The nanobody covered a patch of aspartate 1-decarboxylase made up of an acidic helix end and a strand with flanking loops near the C terminus. All structures and outcomes described here were computational predictions, with none measured in an experiment.

Target: MQRTLLGGKIHRATVTQADLHYVGSITIDKTLMDAADLVEGEQVQVVDIDNGARLVTYAIEGPAGSGVIGINGAAARLISVGDLVIIMSFKQVDEAERADYVPCVAHVNERNELVEIGSDPSQPVPGSEDQISSKVLVH

Starting nanobody: QVQLQESGGGLVQPGGSLRLSCAASGSISSKHYVGWYRQAPGKQREPVAISLSASRIVYAEPVKGRFTISRDNAQNKVYLQMNSLKPEDTAVYYCWLHERKTDEKSWGQGTQVTVSS

In silico complex, binder last:
């Protein structure tokens, strides 16, 4: 039996480009893709924190270290430059491997520079005062 | 809890090289991310080189091509080879170890690297 589990997460990245005329995809700084264990062509979900929009698309490598987060195609009607987004991939994990499985979480600052890499997707960005761990809500 | 001890920092001229070493008190394995962070005065600590696995290494863009991380799991050591050093590389360099399953992080005490003529 396989389960679909969170694979990689880029948390609260800032959208830098949005272009209706490109084929539907999301362009992501390769340094951030590597940090979150994403590969080119991988299916990702994108959630816009500023407006609640959610979409499924695929990742395209952008220049490493550029900070690029480019929303391409029809999604540009939903997601604006300057919006904060969460980019997530999901992996099929066999039940036998699930006990040792952990996701890879990339934490970025407002310039989309890598600040830290973690393995607990419930943790807020280091130094973010406006974010609360999702695990706190169960108490 | 794993304890980390850095060594190899110091004063060096621009264009020079240093090799940092980090000794861990416990086993380093595939269950760990390991790496180096740095902090310059008045700035936040930033990642420099992170080994996520044997084949997945992330370098900060300003150091790419100049710095090389390596690890020796048999000896529980992590290295940072720093070449073509620049004044902007001046910082305290911290060894970092991250237990993947628990998200627990261990930091060394830091070693000063100063690049100055």
């Amino acid at each position: 039996m396989q389960r679909t589990l969170l694979g990689g997460k880029i948390h609260r990245a800032t959208v830098t480009q949005a272009d209706l005329h490109y084929v539907g995809s999301i362009t992501i700084d390769k340094t951030l893709m590597d940090a979150a264990d994403l590969v080119e062509g991988e299916q990702v979900q994108v959630v816009d924190i500023d407006n609640g929009a959610r979409l499924v698309t695929y990742a395209i490598e952008g220049p490493a270290g550029s900070g690029v987060i480019g929303i391409n195609g029809a999604a540009a009607r939903l997601i604006s430059v300057g919006d904060l987004v969460i980019i997530m991939s999901f992996k099929q994990v066999d039940e036998a491997e699930r006990a040792d499985y952990v996701p890879c979480v990339a934490h970025v600052n407002e310039r989309n520079e890598l600040v830290e890499i973690g393995s607990d997707p419930s943790q807020p960005v280091p130094g973010s005062e406006d974010q609360i761990s999702s695990k706190v809500l169960v108490h | 809890q794993v304890q980390l001890q850095e060594s190899g920092g110091g004063l060096v001229q621009p264009g020079g090289s240093l090799r940092l070493s980090c000794a861990a008190s416990g086993s380093i394995s595939s269950k760990h991310y390991v790496g180096w962070y740095r902090q310059a005065p008045g700035k936040q600590r930033e990642p420099v080189a992170i080994s996520l696995s044997a084949s997945r290494i992330v370098y900060a863009e300003p150091v790419k091509g100049r710095f090389t991380i390596s690890r020796d799991n048999a000896q529980n050591k992590v290295y940072l080879q720093m070449n073509s050093l620049k004044p902007e590389d001046t910082a305290v360099y911290y060894c970092w170890l991250h237990e993947r399953k628990t998200d627990e992080k261990s930091w060394g005490q830091g070693t000063q690297v100063t690049v100055s003529s």

Numbering ran sequentially along each chain, without an antibody scheme. At the start, the binder's CDR2 lay against target D34, D37 and I117, while its CDR3 reached the target loop around V102 and the stretch from E116 to D120. Every swap was made in the binder, on the parent, meaning the best design so far.

## Variant 1

The Y33->I, R56->T and R100->K variant showed far weaker predicted binding. It gave no reliable model of the complex, so no swap could be singled out. In the parent, Y33 only grazed the target, R56 formed a salt bridge with target D37 and a hydrogen bond to the D34 backbone, and R100 rested on target V102. Threonine was probably too short to replace R56. The parent stayed.

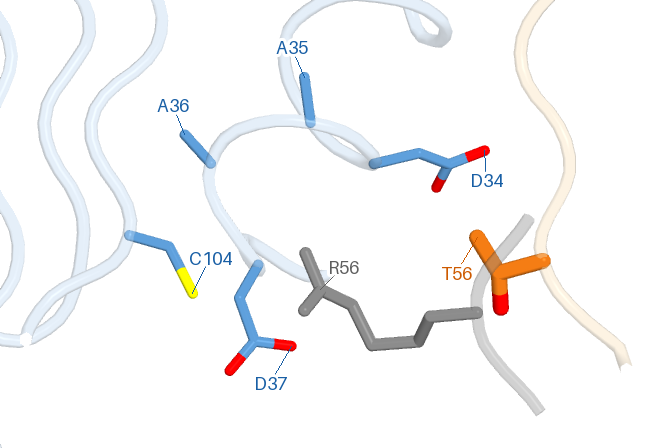
R56->T near target D34 and D37, with the old side chain gray, the new one orange and target residues blue. Each close-up shows one of several predicted models, with close polar atoms joined by dashes; the discussion ignores those that don't recur across predictions.

## Variant 2

Per the model, Y59->R, R100->S and D103->S probably enhanced recognition of the target. Binder D103 had hydrogen-bonded to target S119 but sat close to the like-charged D120. Serine gave up those bonds and removed the repulsion, a plausible source of the gain. S100 lost contact with target V102 but kept its backbone bond to S119, and position 59 still only brushed target T31. All three swaps were carried forward.

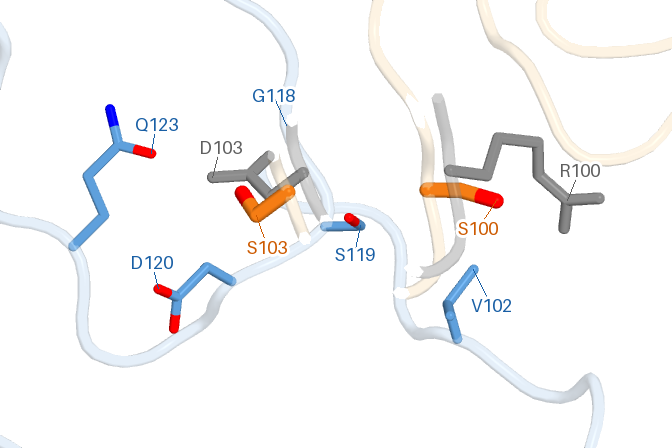
D103->S and R100->S beside target V102, S119 and D120.

## Variant 3

For V58->I with H98->L, the predicted call was no real difference. I58 covered the same target residues as valine: D34, A35 and I117. L98 lost histidine's packing on target G118 and its hydrogen bonds to S119, which suggested that these were dispensable. Neither swap was kept.

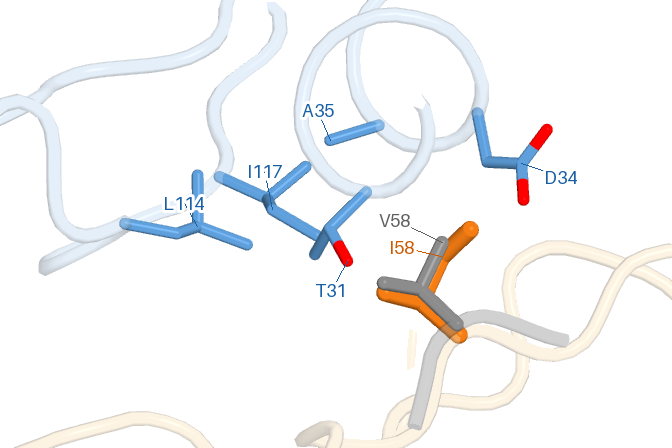
V58->I against target D34, A35 and I117.

## Variant 4

With L52->D, R56->P and S103->T, predicted affinity was lower than the parent's. The nanobody adopted a different pose. Position 52 left target I117 for K30, near the like-charged target E61; P56 had no lasting contact; and T103 lay on target L114 and V115. Losing both a hydrophobic contact and R56's polar bonds may have unseated CDR2. The variant was dropped.

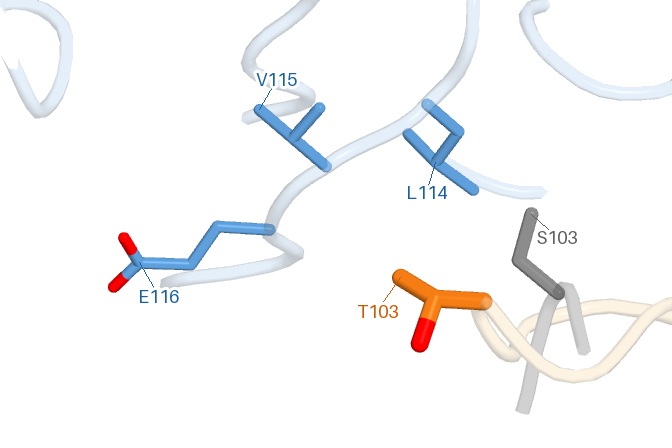
S103->T near target L114, V115 and E116, with the old binder laid onto the new pose.

## Variant 5

The R56->L and H98->Y variant showed reduced binding in the model. L56 still touched target D37, but could form neither the salt bridge nor the hydrogen bond to the D34 backbone. Y98 preserved histidine's contacts with target G118 and S119, making position 56 the likelier cause. The parent remained.

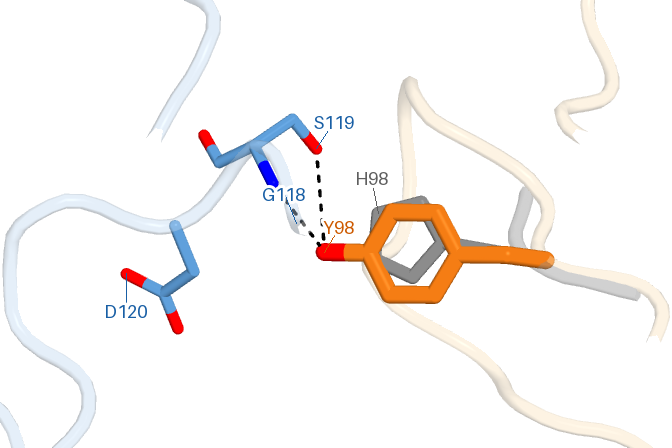
H98->Y beside target G118 and S119.

## Variant 6

According to the model, R56->Q and S100->T probably left recognition intact. Q56 lost the salt bridge to target D37 but, unlike leucine, still hydrogen-bonded to the D34 backbone. T100 added packing on target V102. Either the hydrogen bond mattered more than the charge, or the new packing offset the loss. Neither swap was adopted.

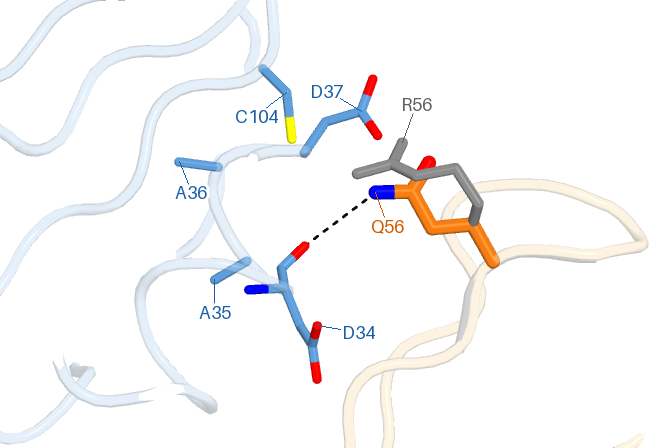
R56->Q near target D34 and D37.

## Variant 7

The model's call on I50->L, L52->F and S100->Q was far worse. No dependable pose emerged. Binder I50 and L52 had both leaned on target I117, so this contact may have needed a particular shape as well as hydrophobicity. The change at position 100, whose backbone had bonded to target S119, could also have contributed. The parent stood.

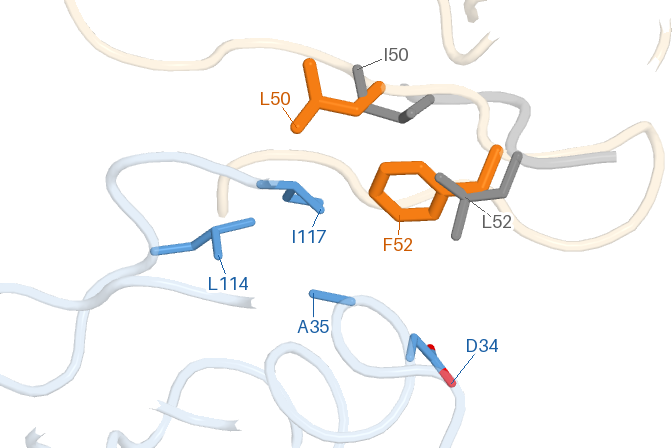
L52->F and I50->L near target A35, L114 and I117.

## Variant 8

For V58->I with K101->R, computed affinity fell below the parent's. I58 again matched valine's contacts, and R101 gained a hydrogen bond to the target A99 backbone, which lysine had only skimmed. Elsewhere, binder Y33 lost its packing on target G118, and binder K105 its packing on E116. Since V58->I had been tolerated in variant 3, suspicion fell on the larger arginine, despite its new bond. Both swaps were discarded.

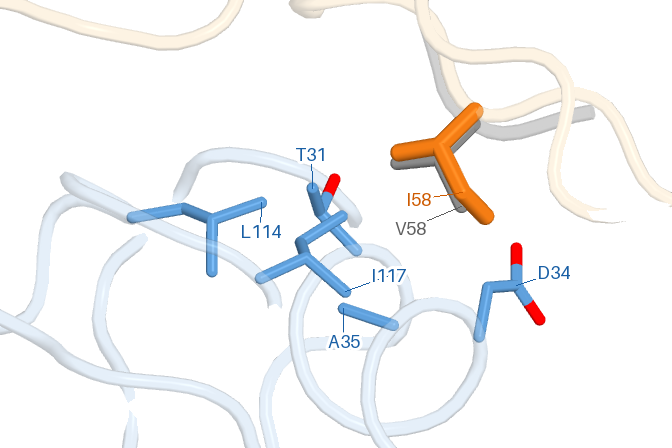
V58->I beside target T31, D34, A35 and I117.

## Variant 9

The H98->L and S103->N variant showed essentially unchanged predicted binding. L98 again shed histidine's bonds to target S119. N103 reached further than serine, hydrogen-bonding to target S119 and Q123 and resting on D120 without aspartate's negative charge. The gains and losses may have cancelled, and the parent was retained.

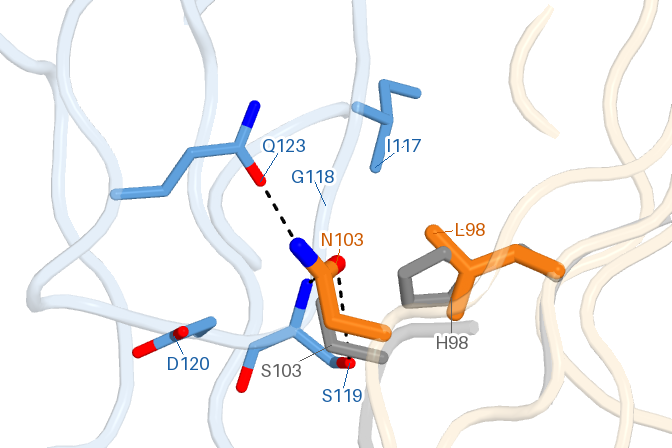
S103->N and H98->L around target G118, S119, D120 and Q123.

## Variant 10

Per the model, Y33->W and S100->R probably improved recognition by a large margin. Tyrosine had covered target G118 and S119, and the broader tryptophan ring extended to C104 and I117. Glycine's lack of a side chain likely left room for a flat ring. The restored R100 lay on target V102 and hydrogen-bonded to the D100 backbone, while binder K101 gained contacts with target D100 and Y101. The two swaps could not be credited separately, and both entered the new parent.

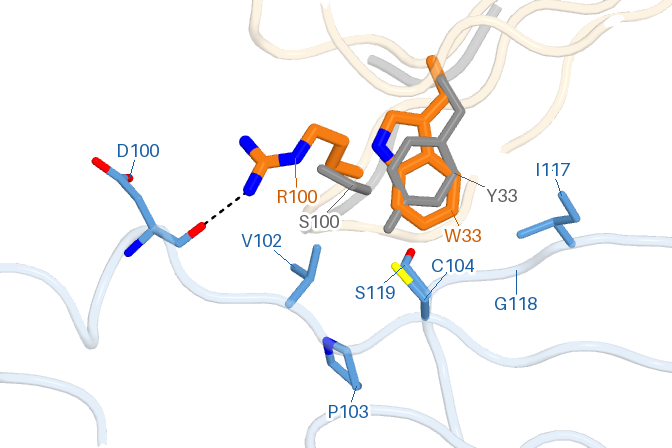
Y33->W and S100->R against target D100, V102, C104, I117 and G118.

## Variant 11

For R56->Q, V58->P and R100->S, the predicted call was much worse. This time Q56 held no stable contact, and P58 kept target A35 and I117 but lost D34. Proline may have distorted the strand that positioned residue 56. S100 gave up the bond to the target D100 backbone, so both CDR2 and CDR3 lost polar contacts. Nothing was kept.

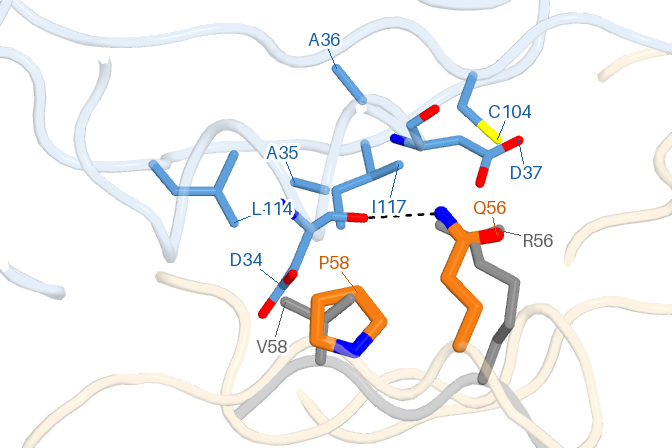
V58->P and R56->Q near target D34, A35, D37 and I117.

## Variant 12

With E99->N and K105->I, predicted affinity was far lower than the parent's. Isoleucine could not replace the salt bridge from K105 to target E116. Binder E99 had hardly met the target, though it may have supported the shape of CDR3. That loop loosened more widely: R100 lost its backbone bond to target S119, and K101 its hold on target A99 and D100. The variant was set aside.

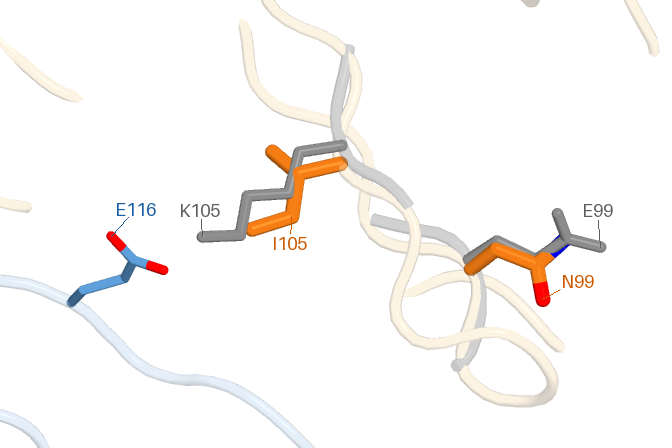
K105->I and E99->N, with target E116.

## Variant 13

The S53->D and H98->L variant showed improved binding in the model. The contacts did little to explain it. D53 came only faintly into touch with target V102, and L98 lost histidine's contact with target G118 and its bond to S119. Binder W33 did gain packing on V102, as binder K101 lost it. Both swaps were carried forward.

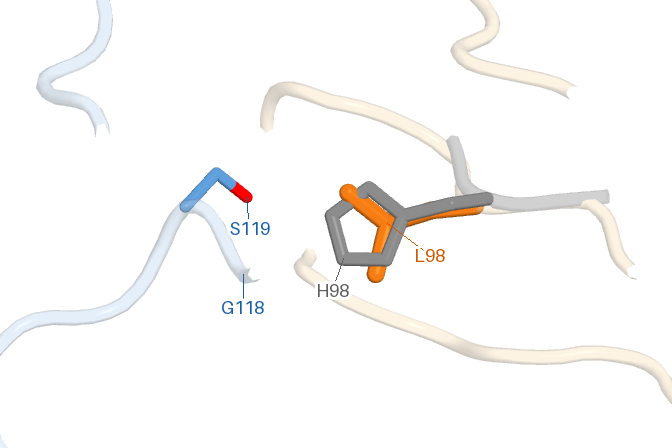
H98->L beside target G118 and S119.

## Variant 14

According to the model, W33->F and V58->I probably impaired recognition severely. Tryptophan had spanned target V102, C104, G118 and S119, whereas phenylalanine rested only on I117. Binder R100 also lost its hydrogen bond and salt bridge to target D100, although binder K101 picked up a salt bridge there. With I58 keeping valine's contacts, the smaller ring was the likely cause. The parent was unchanged.

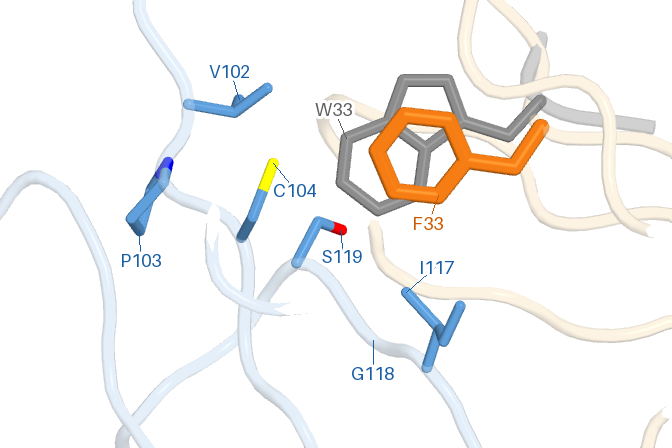
W33->F against target V102, C104, I117, G118 and S119.

## Variant 15

The model's call on I50->N with R56->M was far worse. The complex could not be modelled with confidence. Asparagine put a polar group where I50 had met hydrophobic target I117, and methionine lacked R56's means of bonding to target D34 and D37. Either change could have been responsible, and neither was kept.

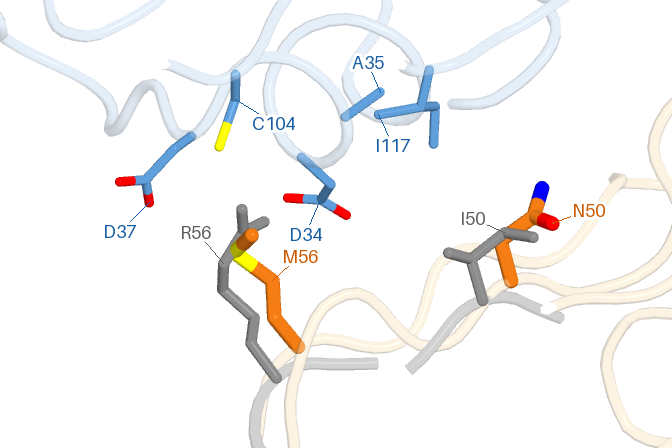
R56->M and I50->N near target D34, D37 and I117.

## Variant 16

For L52->A, V58->P and L98->F, expected affinity was far below the parent's. No trustworthy pose was found. Binder L52 and L98 had been only marginal contacts, while V58 sat against target D34, A35 and I117. Proline there was a reasonable suspect, though it was never tested alone. The parent was retained.

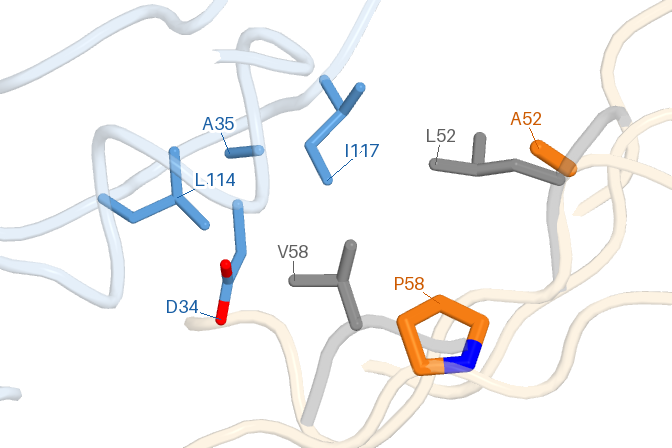
V58->P and L52->A near target D34, A35 and I117, with the variant laid onto the earlier design's pose.

## The resulting design

Variant 13 was the best overall, predicted to bind far better than the start and modelled with a confident interface. It carried Y33->W, S53->D, Y59->R, H98->L and D103->S, with position 100 back at arginine.

Final nanobody: QVQLQESGGGLVQPGGSLRLSCAASGSISSKHWVGWYRQAPGKQREPVAISLDASRIVRAEPVKGRFTISRDNAQNKVYLQMNSLKPEDTAVYYCWLLERKTSEKSWGQGTQVTVSS

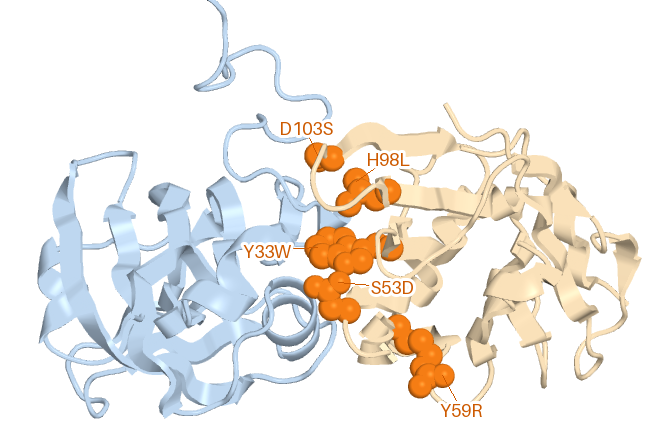
The whole final complex, with the target pale blue, the binder pale orange and side chains that differ from the start as orange spheres.

## What the target wanted

The predictions favored a broad aromatic ring at binder position 33, with tryptophan covering target V102, C104, G118 and S119. Beside it, they favored aliphatic I50 and V58 against target I117, with isoleucine tolerated at 58 in one variant. Binder framework residues Y37, Q44 and P47, never varied, lined the target from L114 to I117.

Around this core, the predictions favored long, basic binder side chains facing the target's acids: R56 at D34 and D37, R100 at D100, and K105 at E116. Lysine appeared preferable to arginine at 101. Binder position 103, near target D120, seemed best left neutral, and position 98 did not need hydrogen bonds.

The changes to avoid, all seen only in combination, were a smaller ring at 33, replacements for I50 or L52, proline at 56 or 58, a nonpolar residue at 56, and loss of the charge at 105.